Biochemist: The target is an Ecp2 effector protein domain-containing protein from Xylariales: MRFVVSTLPAIALFSKLAIAQDDQWGIWFFSDGCHDTNGYSGTPGDKDKVLTCMPAQTSDPDGNEVPGPYTNIVTSNFESLGMKATLWNDTVCRELITTIDTDGCQVVPANNQIQAFNIGPK

The starting nanobody, numbered sequentially, is: QVQLVESGGGLVQAGGSLRLSCAASGSLSNFLVMGWYRQAPGKERELVAAILIVIDETYYADSVKGRFTISRDNAKNTVYLQMNSLKPEDTAVYYCAANRLFRPGTYWGQGTQVTVSS

Computed backbone of the complex, before any changes:
């Protein structure tokens, strides 16, 4: 359905659909389960995007910080685009938690919080 | 802004079924998570079921597993909650909720009453 074939006018091509396209990946961090509506941070990209030591913390539309700790991760299109994420337990990217190069919902090992992350090719 | 409109609530006898609908004002592909919460009088609003749109995974409260099913119809921009084997304890106002992909914050519908009589 998001693959709107009715797009002879260009309107469907300009929809703000971030993750329905096969050429875009997404990564989301959650505080409590991969469905927690109160605390998540999300970042999209294409296969050429490289991010180094990006903060996981974000704000809602009203400017309030989305609460952490972030312990759950959802990835989409990482496998198909050959992407890897590196997750850090600190904001200066010295304490490695793990790397992720698969899609789905994952939980970081106990006693870790996702504070920052890298994105790049596998 | 996102608008969510619930429908399908009503009065039903214990053991019966209802299907709730939540129609969104735009494409479901704009959402990270959609789901159903419920609130009984004097109680906190609680999660019933959710669907993580981006990877098509579903989540259920223990009290409804095996009885309730969340699903979606992308062509109609609608999420459903099929409620089977209803119990008086399921009596509540049911709310649809949605979260956009990259902007935190929850959008809520106005709610639909479900009453399960003995």
């Amino acid at each position: 359905m998001r693959f709107v074939v009715s797009t002879l006018p260009a309107i469907a091509l300009f929809s703000k659909l971030a993750i329905a396209q096969d050429d875009q990946w997404g990564i989301w961090f959650f505080s409590d389960g991969c469905h927690d509506t109160n605390g998540y941070s999300g970042t999209p990209g294409d296969k050429d995007k490289v991010l180094t030591c990006m903060p996981a913390q974000t704000s809602d539309p009203d400017g309030n910080e989305v609460p952490g700790p972030y312990t759950n991760i959802v990835t989409s299109n990482f496998e198909s685009l050959g992407m890897k994420a590196t997750l850090w337990n600190d904001t200066v990217c010295r304490e490695l938690i793990t790397t992720i190069d698969t899609d789905g919902c994952q939980v970081v090992p106990a006693n870790n919080q996702i504070q920052a992350f890298n994105i790049g090719p596998k | 802004q996102v608008q969510l409109v619930e429908s399908g609530g009503g009065l039903v006898q214990a053991g019966g079924s209802l299907r709730l609908s939540c129609a969104a004002s735009g494409s479901l592909s704009n959402f990270l998570v959609m789901g159903w919460y419920r609130q009984a009088p004097g109680k906190e609003r609680e999660l019933v079921a959710a669907i993580l749109i981006v990877i098509d995974e579903t989540y259920y409260a223990d009290s409804v597993k095996g009885r309730f099913t969340i699903s979606r119809d992308n062509a109609k921009n609608t999420v459903y909650l099929q409620m089977n084997s209803l119990k008086p304890e399921d009596t509540a106002v049911y709310y649809c909720a949605a979260n956009r992909l990259f902007r935190p914050g929850t959008y809520w519908g106005q709610g639909t009453q479900v009453t399960v009589s003995s």

Structural biologist: Every structure here is computed, and each effect reflects a prediction model's assessment of the interface rather than a measurement.

Biochemist: What does p.Gly105Tyr do in the nanobody's CDR3?

Structural biologist: Predicted affinity increases. Glycine only grazes the target's Tyr40, whereas tyrosine makes a backbone hydrogen bond to it and rests against target Pro61. The ring probably supplies surface that glycine lacks. This becomes the baseline.

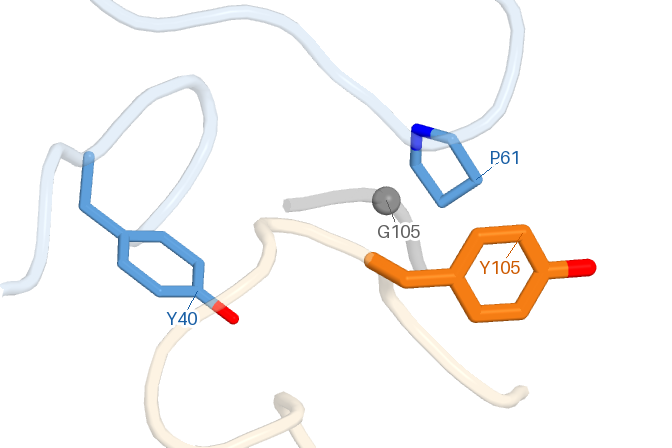
p.Gly105Tyr beside target Tyr40 and Pro61, with the old side chain gray, the new one orange and target residues blue. Only one of the repeated predictions is pictured each time, with dashes for its possible hydrogen bonds; the text counts only contacts that most of the models share.

Biochemist: And p.Asn99Ser, in the same loop?

Structural biologist: It scores below the baseline. Serine keeps asparagine's packing against target Thr37 and Tyr40 and adds hydrogen bonds to both, while binder Thr106 also reaches Thr37. The pose shifts, however, and these gains don't explain the decline. Asn99 stays.

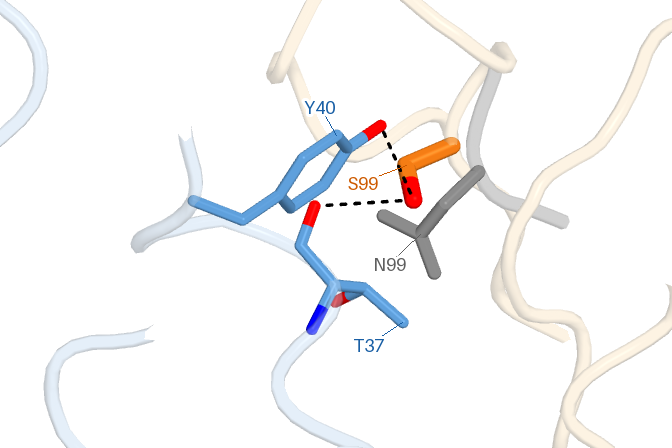
p.Asn99Ser with target Thr37 and Tyr40.

Biochemist: How does p.Pro104Ala fare, also in CDR3?

Structural biologist: The modelled interface deteriorates sharply. Proline lies against target Tyr40, Thr58 and Val66; alanine retains only Thr58. New hydrogen bonds from binder Asn99 and Thr106 to the target's Thr37 backbone don't compensate. Proline's ring may both fill this spot and brace the loop.

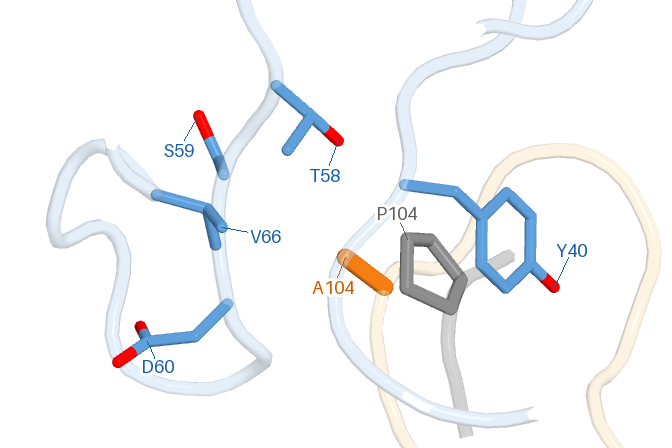
p.Pro104Ala with target Tyr40, Thr58 and Val66.

Biochemist: What about p.Pro104Leu?

Structural biologist: That ranks far lower too, and the model cannot place the nanobody reliably. Leucine is hydrophobic and larger than alanine, so I infer that proline's shape or backbone constraint matters beyond nonpolar bulk. We keep Pro104.

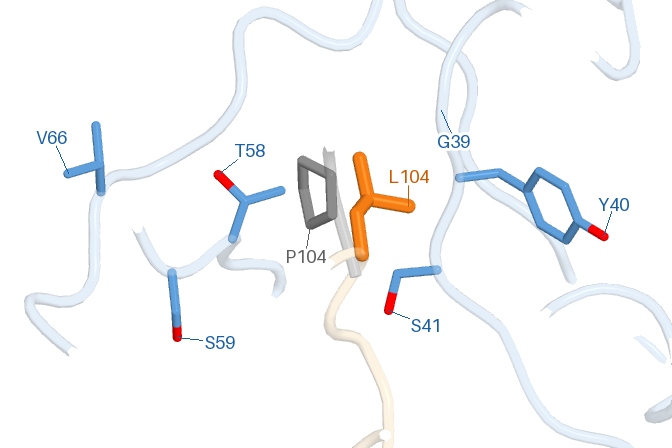
p.Pro104Leu with target Tyr40, Thr58 and Val66.

Biochemist: Suppose we combine p.Leu32Trp/p.Ala50Thr/p.Tyr59Thr/p.Phe102Val, across all three CDRs?

Structural biologist: The design is much less likely to bind, by the model. In the baseline, Leu32 meets target Trp28, Phe30 and Tyr40, Ala50 and Tyr59 sit by target His35, and Phe102 covers target Trp28 and Gly42 through Pro44. No dependable pose emerges for the variant, and no single mutation can be blamed.

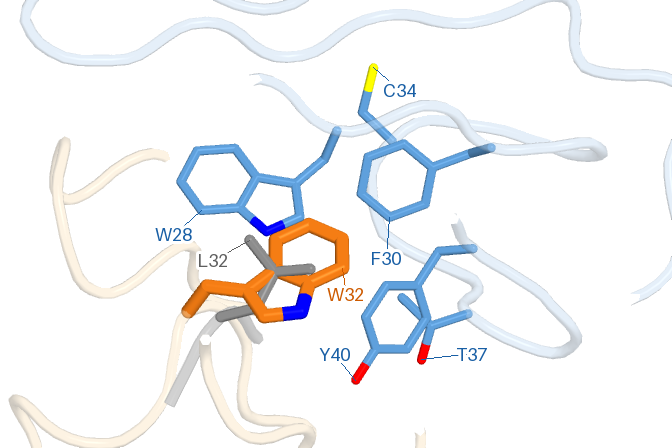
p.Leu32Trp, overlaid on the earlier pose, with target Trp28, Phe30 and Tyr40.

Biochemist: What happens with p.Arg100Asp in CDR3?

Structural biologist: Predicted affinity decreases steeply. Arginine's backbone hydrogen bond to target Tyr40 disappears, the pose moves, and binder Pro104 loses target Val66. A short, negatively charged side chain may unsettle the loop conformation that supports this bond.

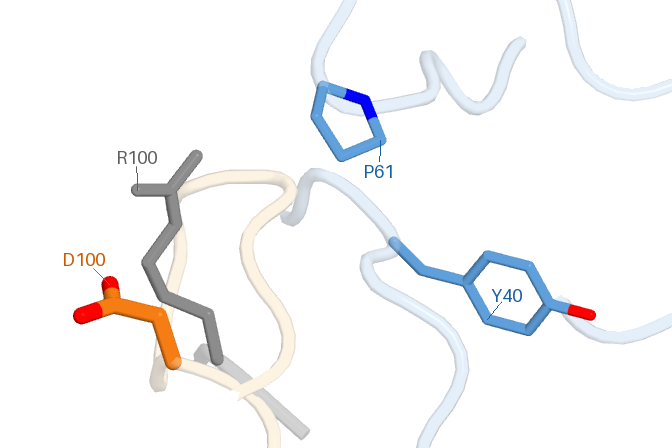
p.Arg100Asp with target Tyr40 and Pro61.

Biochemist: And p.Phe102Ser on its own?

Structural biologist: It scores far below the baseline, with no trustworthy pose. Phenylalanine spreads over target Trp28, Gly42, Thr43 and Pro44. Small, polar serine presumably cannot replace that broad contact, which suggests Phe102 is an anchor.

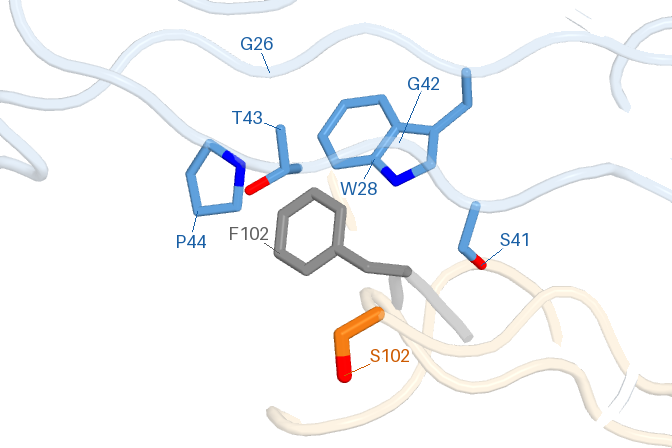
p.Phe102Ser with target Trp28, Gly42, Thr43 and Pro44.

Biochemist: What comes of p.Leu28Ile/p.Leu52Asn/p.Arg100Leu/p.Leu101Lys?

Structural biologist: The modelled interface improves. In CDR2, Asn52 trades leucine's packing on target Cys34 and Val74 for a hydrogen bond to the Cys34 backbone, and binder Ile55 gains target Cys105. In CDR3, Leu100 and Lys101 preserve the backbone bonds to target Tyr40 and Trp28 respectively, and lysine also leans on Trp28. Binder position 28, in CDR1, makes no consistent contact either way. Credit can't be divided, and all four enter the baseline.

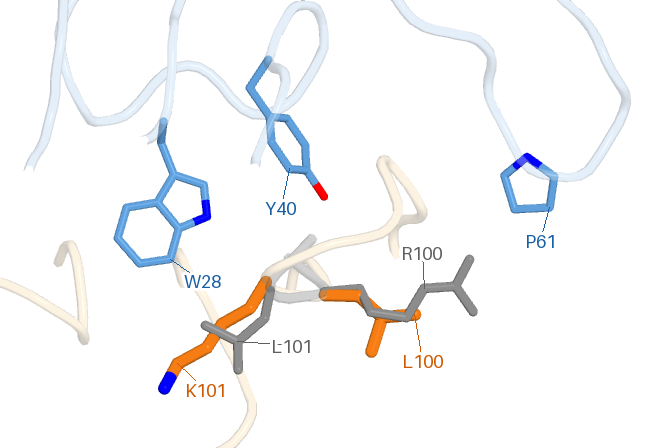
p.Arg100Leu/p.Leu101Lys with target Trp28, Tyr40 and Pro61.

Biochemist: Where does p.Tyr105Pro land?

Structural biologist: It ranks lower. Tyrosine's backbone bond to target Tyr40 is gone, proline merely brushes target Pro61, and binder Pro104 loses target Tyr40 and Asp60. Proline has no amide hydrogen to donate and restricts the backbone, either of which could matter.

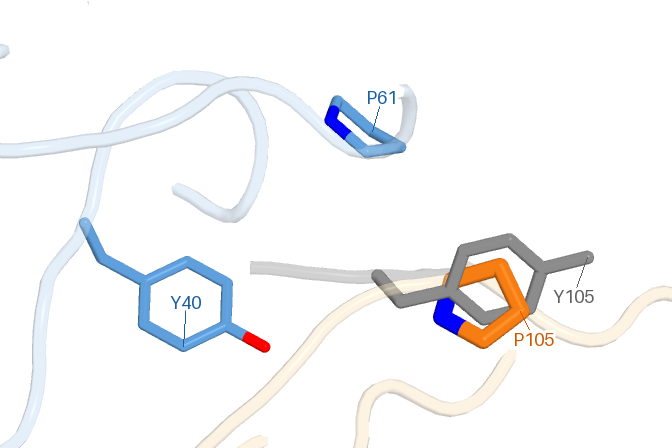
p.Tyr105Pro with target Tyr40 and Pro61.

Biochemist: What about p.Leu32Gly in CDR1?

Structural biologist: Binding becomes much less likely, by the model. Leucine nestles against the target's aromatic Trp28, Phe30 and Tyr40, while glycine hardly reaches Tyr40. Binder Arg103 and Pro104 lose their hold on Tyr40 too, so filling this patch seems to support CDR3 as well.

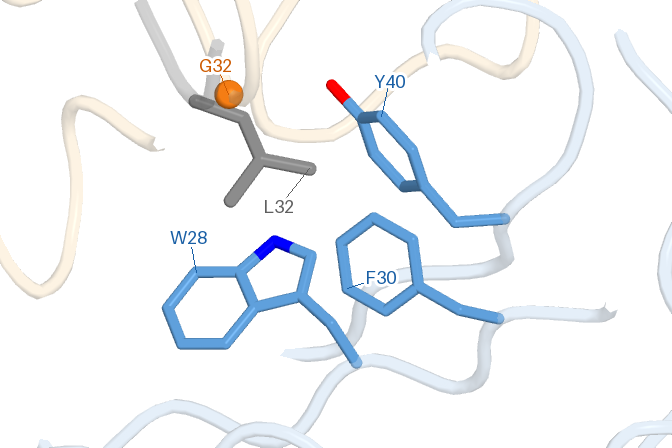
p.Leu32Gly with target Trp28, Phe30 and Tyr40.

Biochemist: How does p.Ile55Val/p.Asn99Arg/p.Arg103Tyr/p.Pro104Asp compare?

Structural biologist: It falls far below the baseline. Arg99 and Asp104 hydrogen-bond to target Ser59, but the pose shifts and proline's packing on target Tyr40, Asp60 and Val66 is lost. Tyr103 lacks arginine's backbone bond to Tyr40, and Val55 in CDR2 no longer reaches target Cys105. The drop fits the other Pro104 replacements, though this design doesn't isolate that cause.

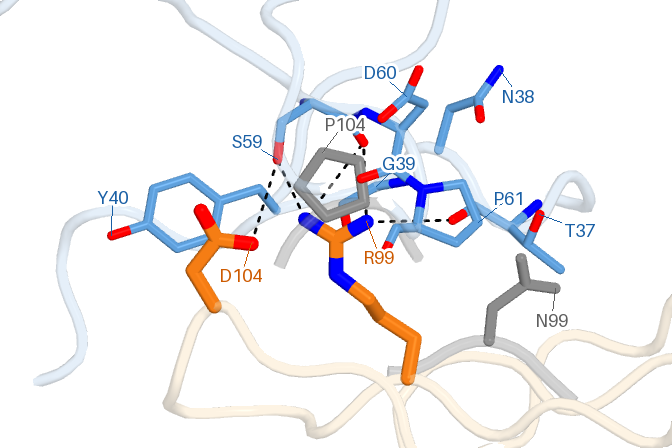
p.Asn99Arg/p.Pro104Asp with target Thr37, Tyr40, Ser59 and Asp60.

Biochemist: And p.Ala50Thr alone, in CDR2?

Structural biologist: Predicted affinity decreases. Both residues only skim target His35, so local contacts offer no explanation. Farther away, binder Pro104 exchanges target Tyr40 and Asp60 for Ser59, hinting that the branched side chain acts indirectly. Ala50 stays.

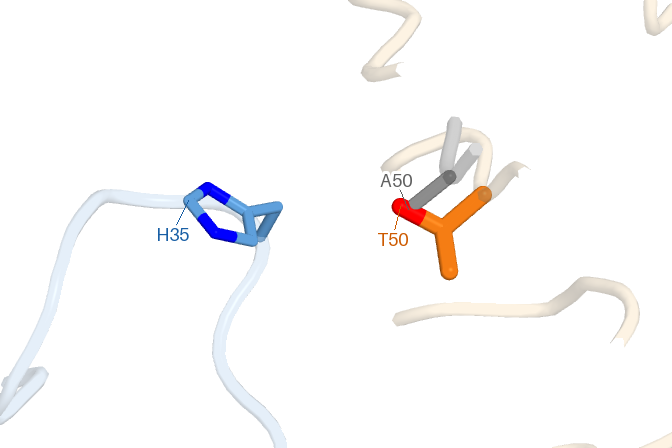
p.Ala50Thr with target His35.

Biochemist: What does p.Phe102Tyr do?

Structural biologist: The design ranks lower. Tyrosine still covers target Trp28, Gly42 and Pro44 but loses Thr43. Its hydroxyl may displace the ring slightly, or be costly to bury without a partner.

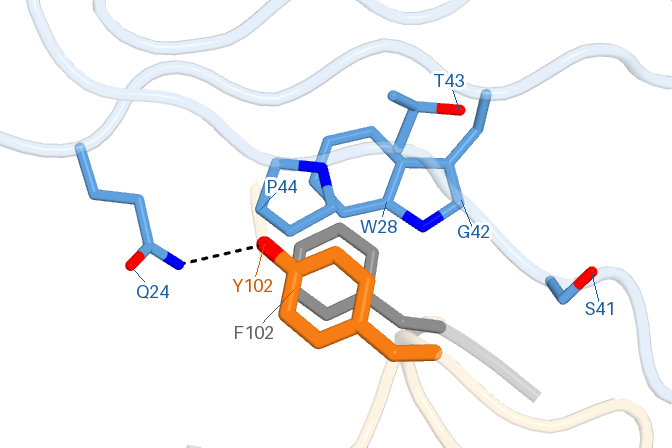
p.Phe102Tyr with target Trp28, Gly42, Thr43 and Pro44.

Biochemist: And p.Leu100Tyr?

Structural biologist: The modelled interface deteriorates. Binder positions 100 and 103 both lose their backbone bonds to target Tyr40, and binder Pro104 leaves target Asp60. Arginine and leucine support the bond at 100 while aspartate and tyrosine don't, so shape may matter more than charge alone.

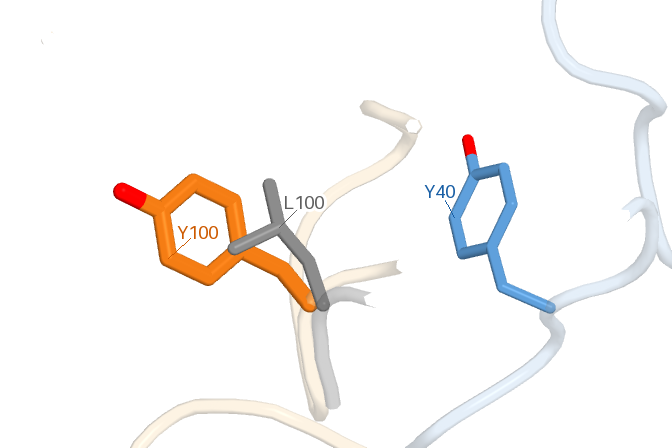
p.Leu100Tyr with target Tyr40.

Biochemist: What about p.Ile55Leu/p.Tyr59Phe/p.Phe102Tyr/p.Pro104Phe?

Structural biologist: It ranks much lower, and its placement is too uncertain to describe new contacts. The mutations alter CDR2 residues that meet target Val74, Gly104, Cys105 and His35, along with two apparent CDR3 anchors. Tyr102 alone costs less, so the other changes probably contribute.

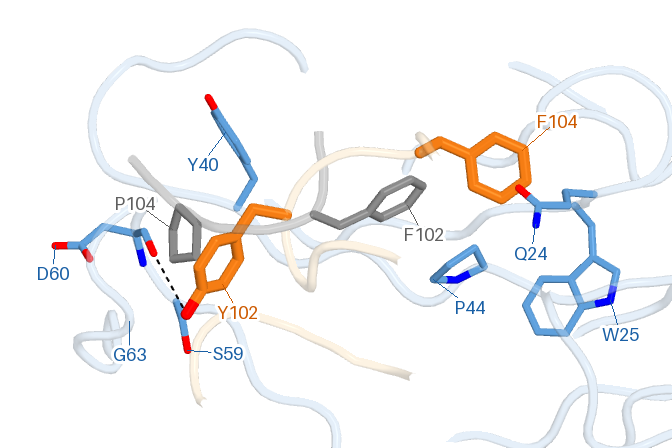
p.Phe102Tyr/p.Pro104Phe with target Tyr40, Pro44, Ser59 and Asp60.

Biochemist: How does p.Leu32Ile fare?

Structural biologist: It scores above the baseline and is kept. Isoleucine preserves leucine's contacts with target Trp28, Phe30 and Tyr40, and neighbouring binder Val33 now touches Phe30. Branching closer to the backbone may seat CDR1 more snugly against these rings.

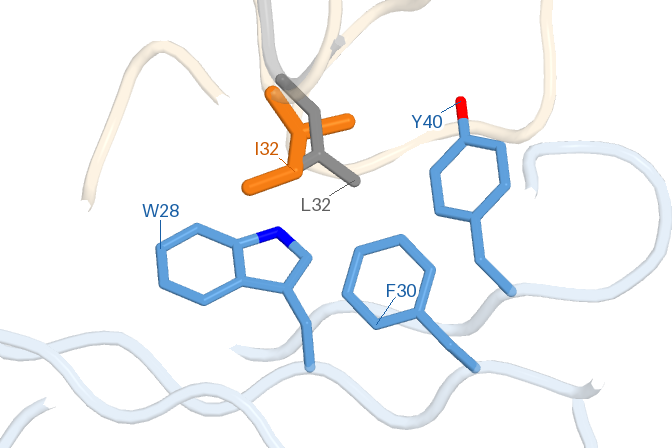
p.Leu32Ile with target Trp28, Phe30 and Tyr40.

Biochemist: Which design is best overall?

Structural biologist: That one, carrying p.Leu28Ile/p.Leu32Ile/p.Leu52Asn/p.Arg100Leu/p.Leu101Lys/p.Gly105Tyr. It ranks far higher than the start, and its predicted interface is confident.

Its sequence is: QVQLVESGGGLVQAGGSLRLSCAASGSISNFIVMGWYRQAPGKERELVAAINIVIDETYYADSVKGRFTISRDNAKNTVYLQMNSLKPEDTAVYYCAANLKFRPYTYWGQGTQVTVSS

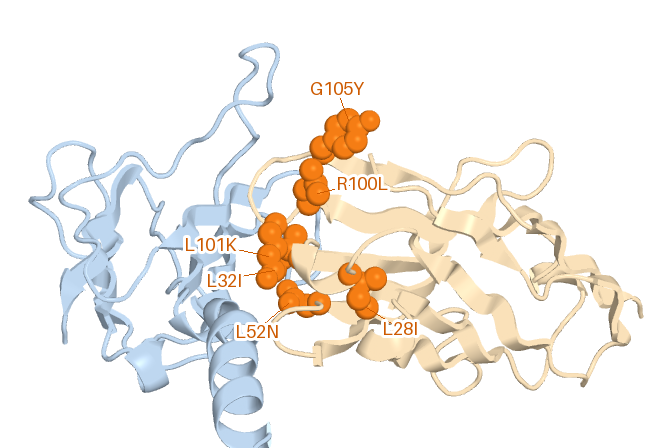
The final complex, with the target pale blue, the nanobody pale orange and side chains that differ from the start as orange spheres.

Biochemist: So what does this target want from a binder?

Structural biologist: The predictions favor close packing around the target's Trp28, Phe30 and Tyr40. On the binder, that means a branched aliphatic residue at 32, preferably isoleucine, phenylalanine at 102 and proline at 104. They also favor Tyr105, Asn99 and a CDR3 shape that lets positions 100, 101 and 103 make backbone hydrogen bonds to target Tyr40 and Trp28. In CDR2, small Ala50 is preferred to threonine. Binder Asn52, Ile55 and Tyr59 meet target Cys34, Val74 and His35 respectively, though their individual contributions remain unresolved.

By the model, avoid stripping side chains from binder positions 32 or 102, replacing Pro104, or putting aspartate or tyrosine at 100 or proline at 105. Extra hydrogen bonds are no guarantee of higher predicted affinity when the pose shifts.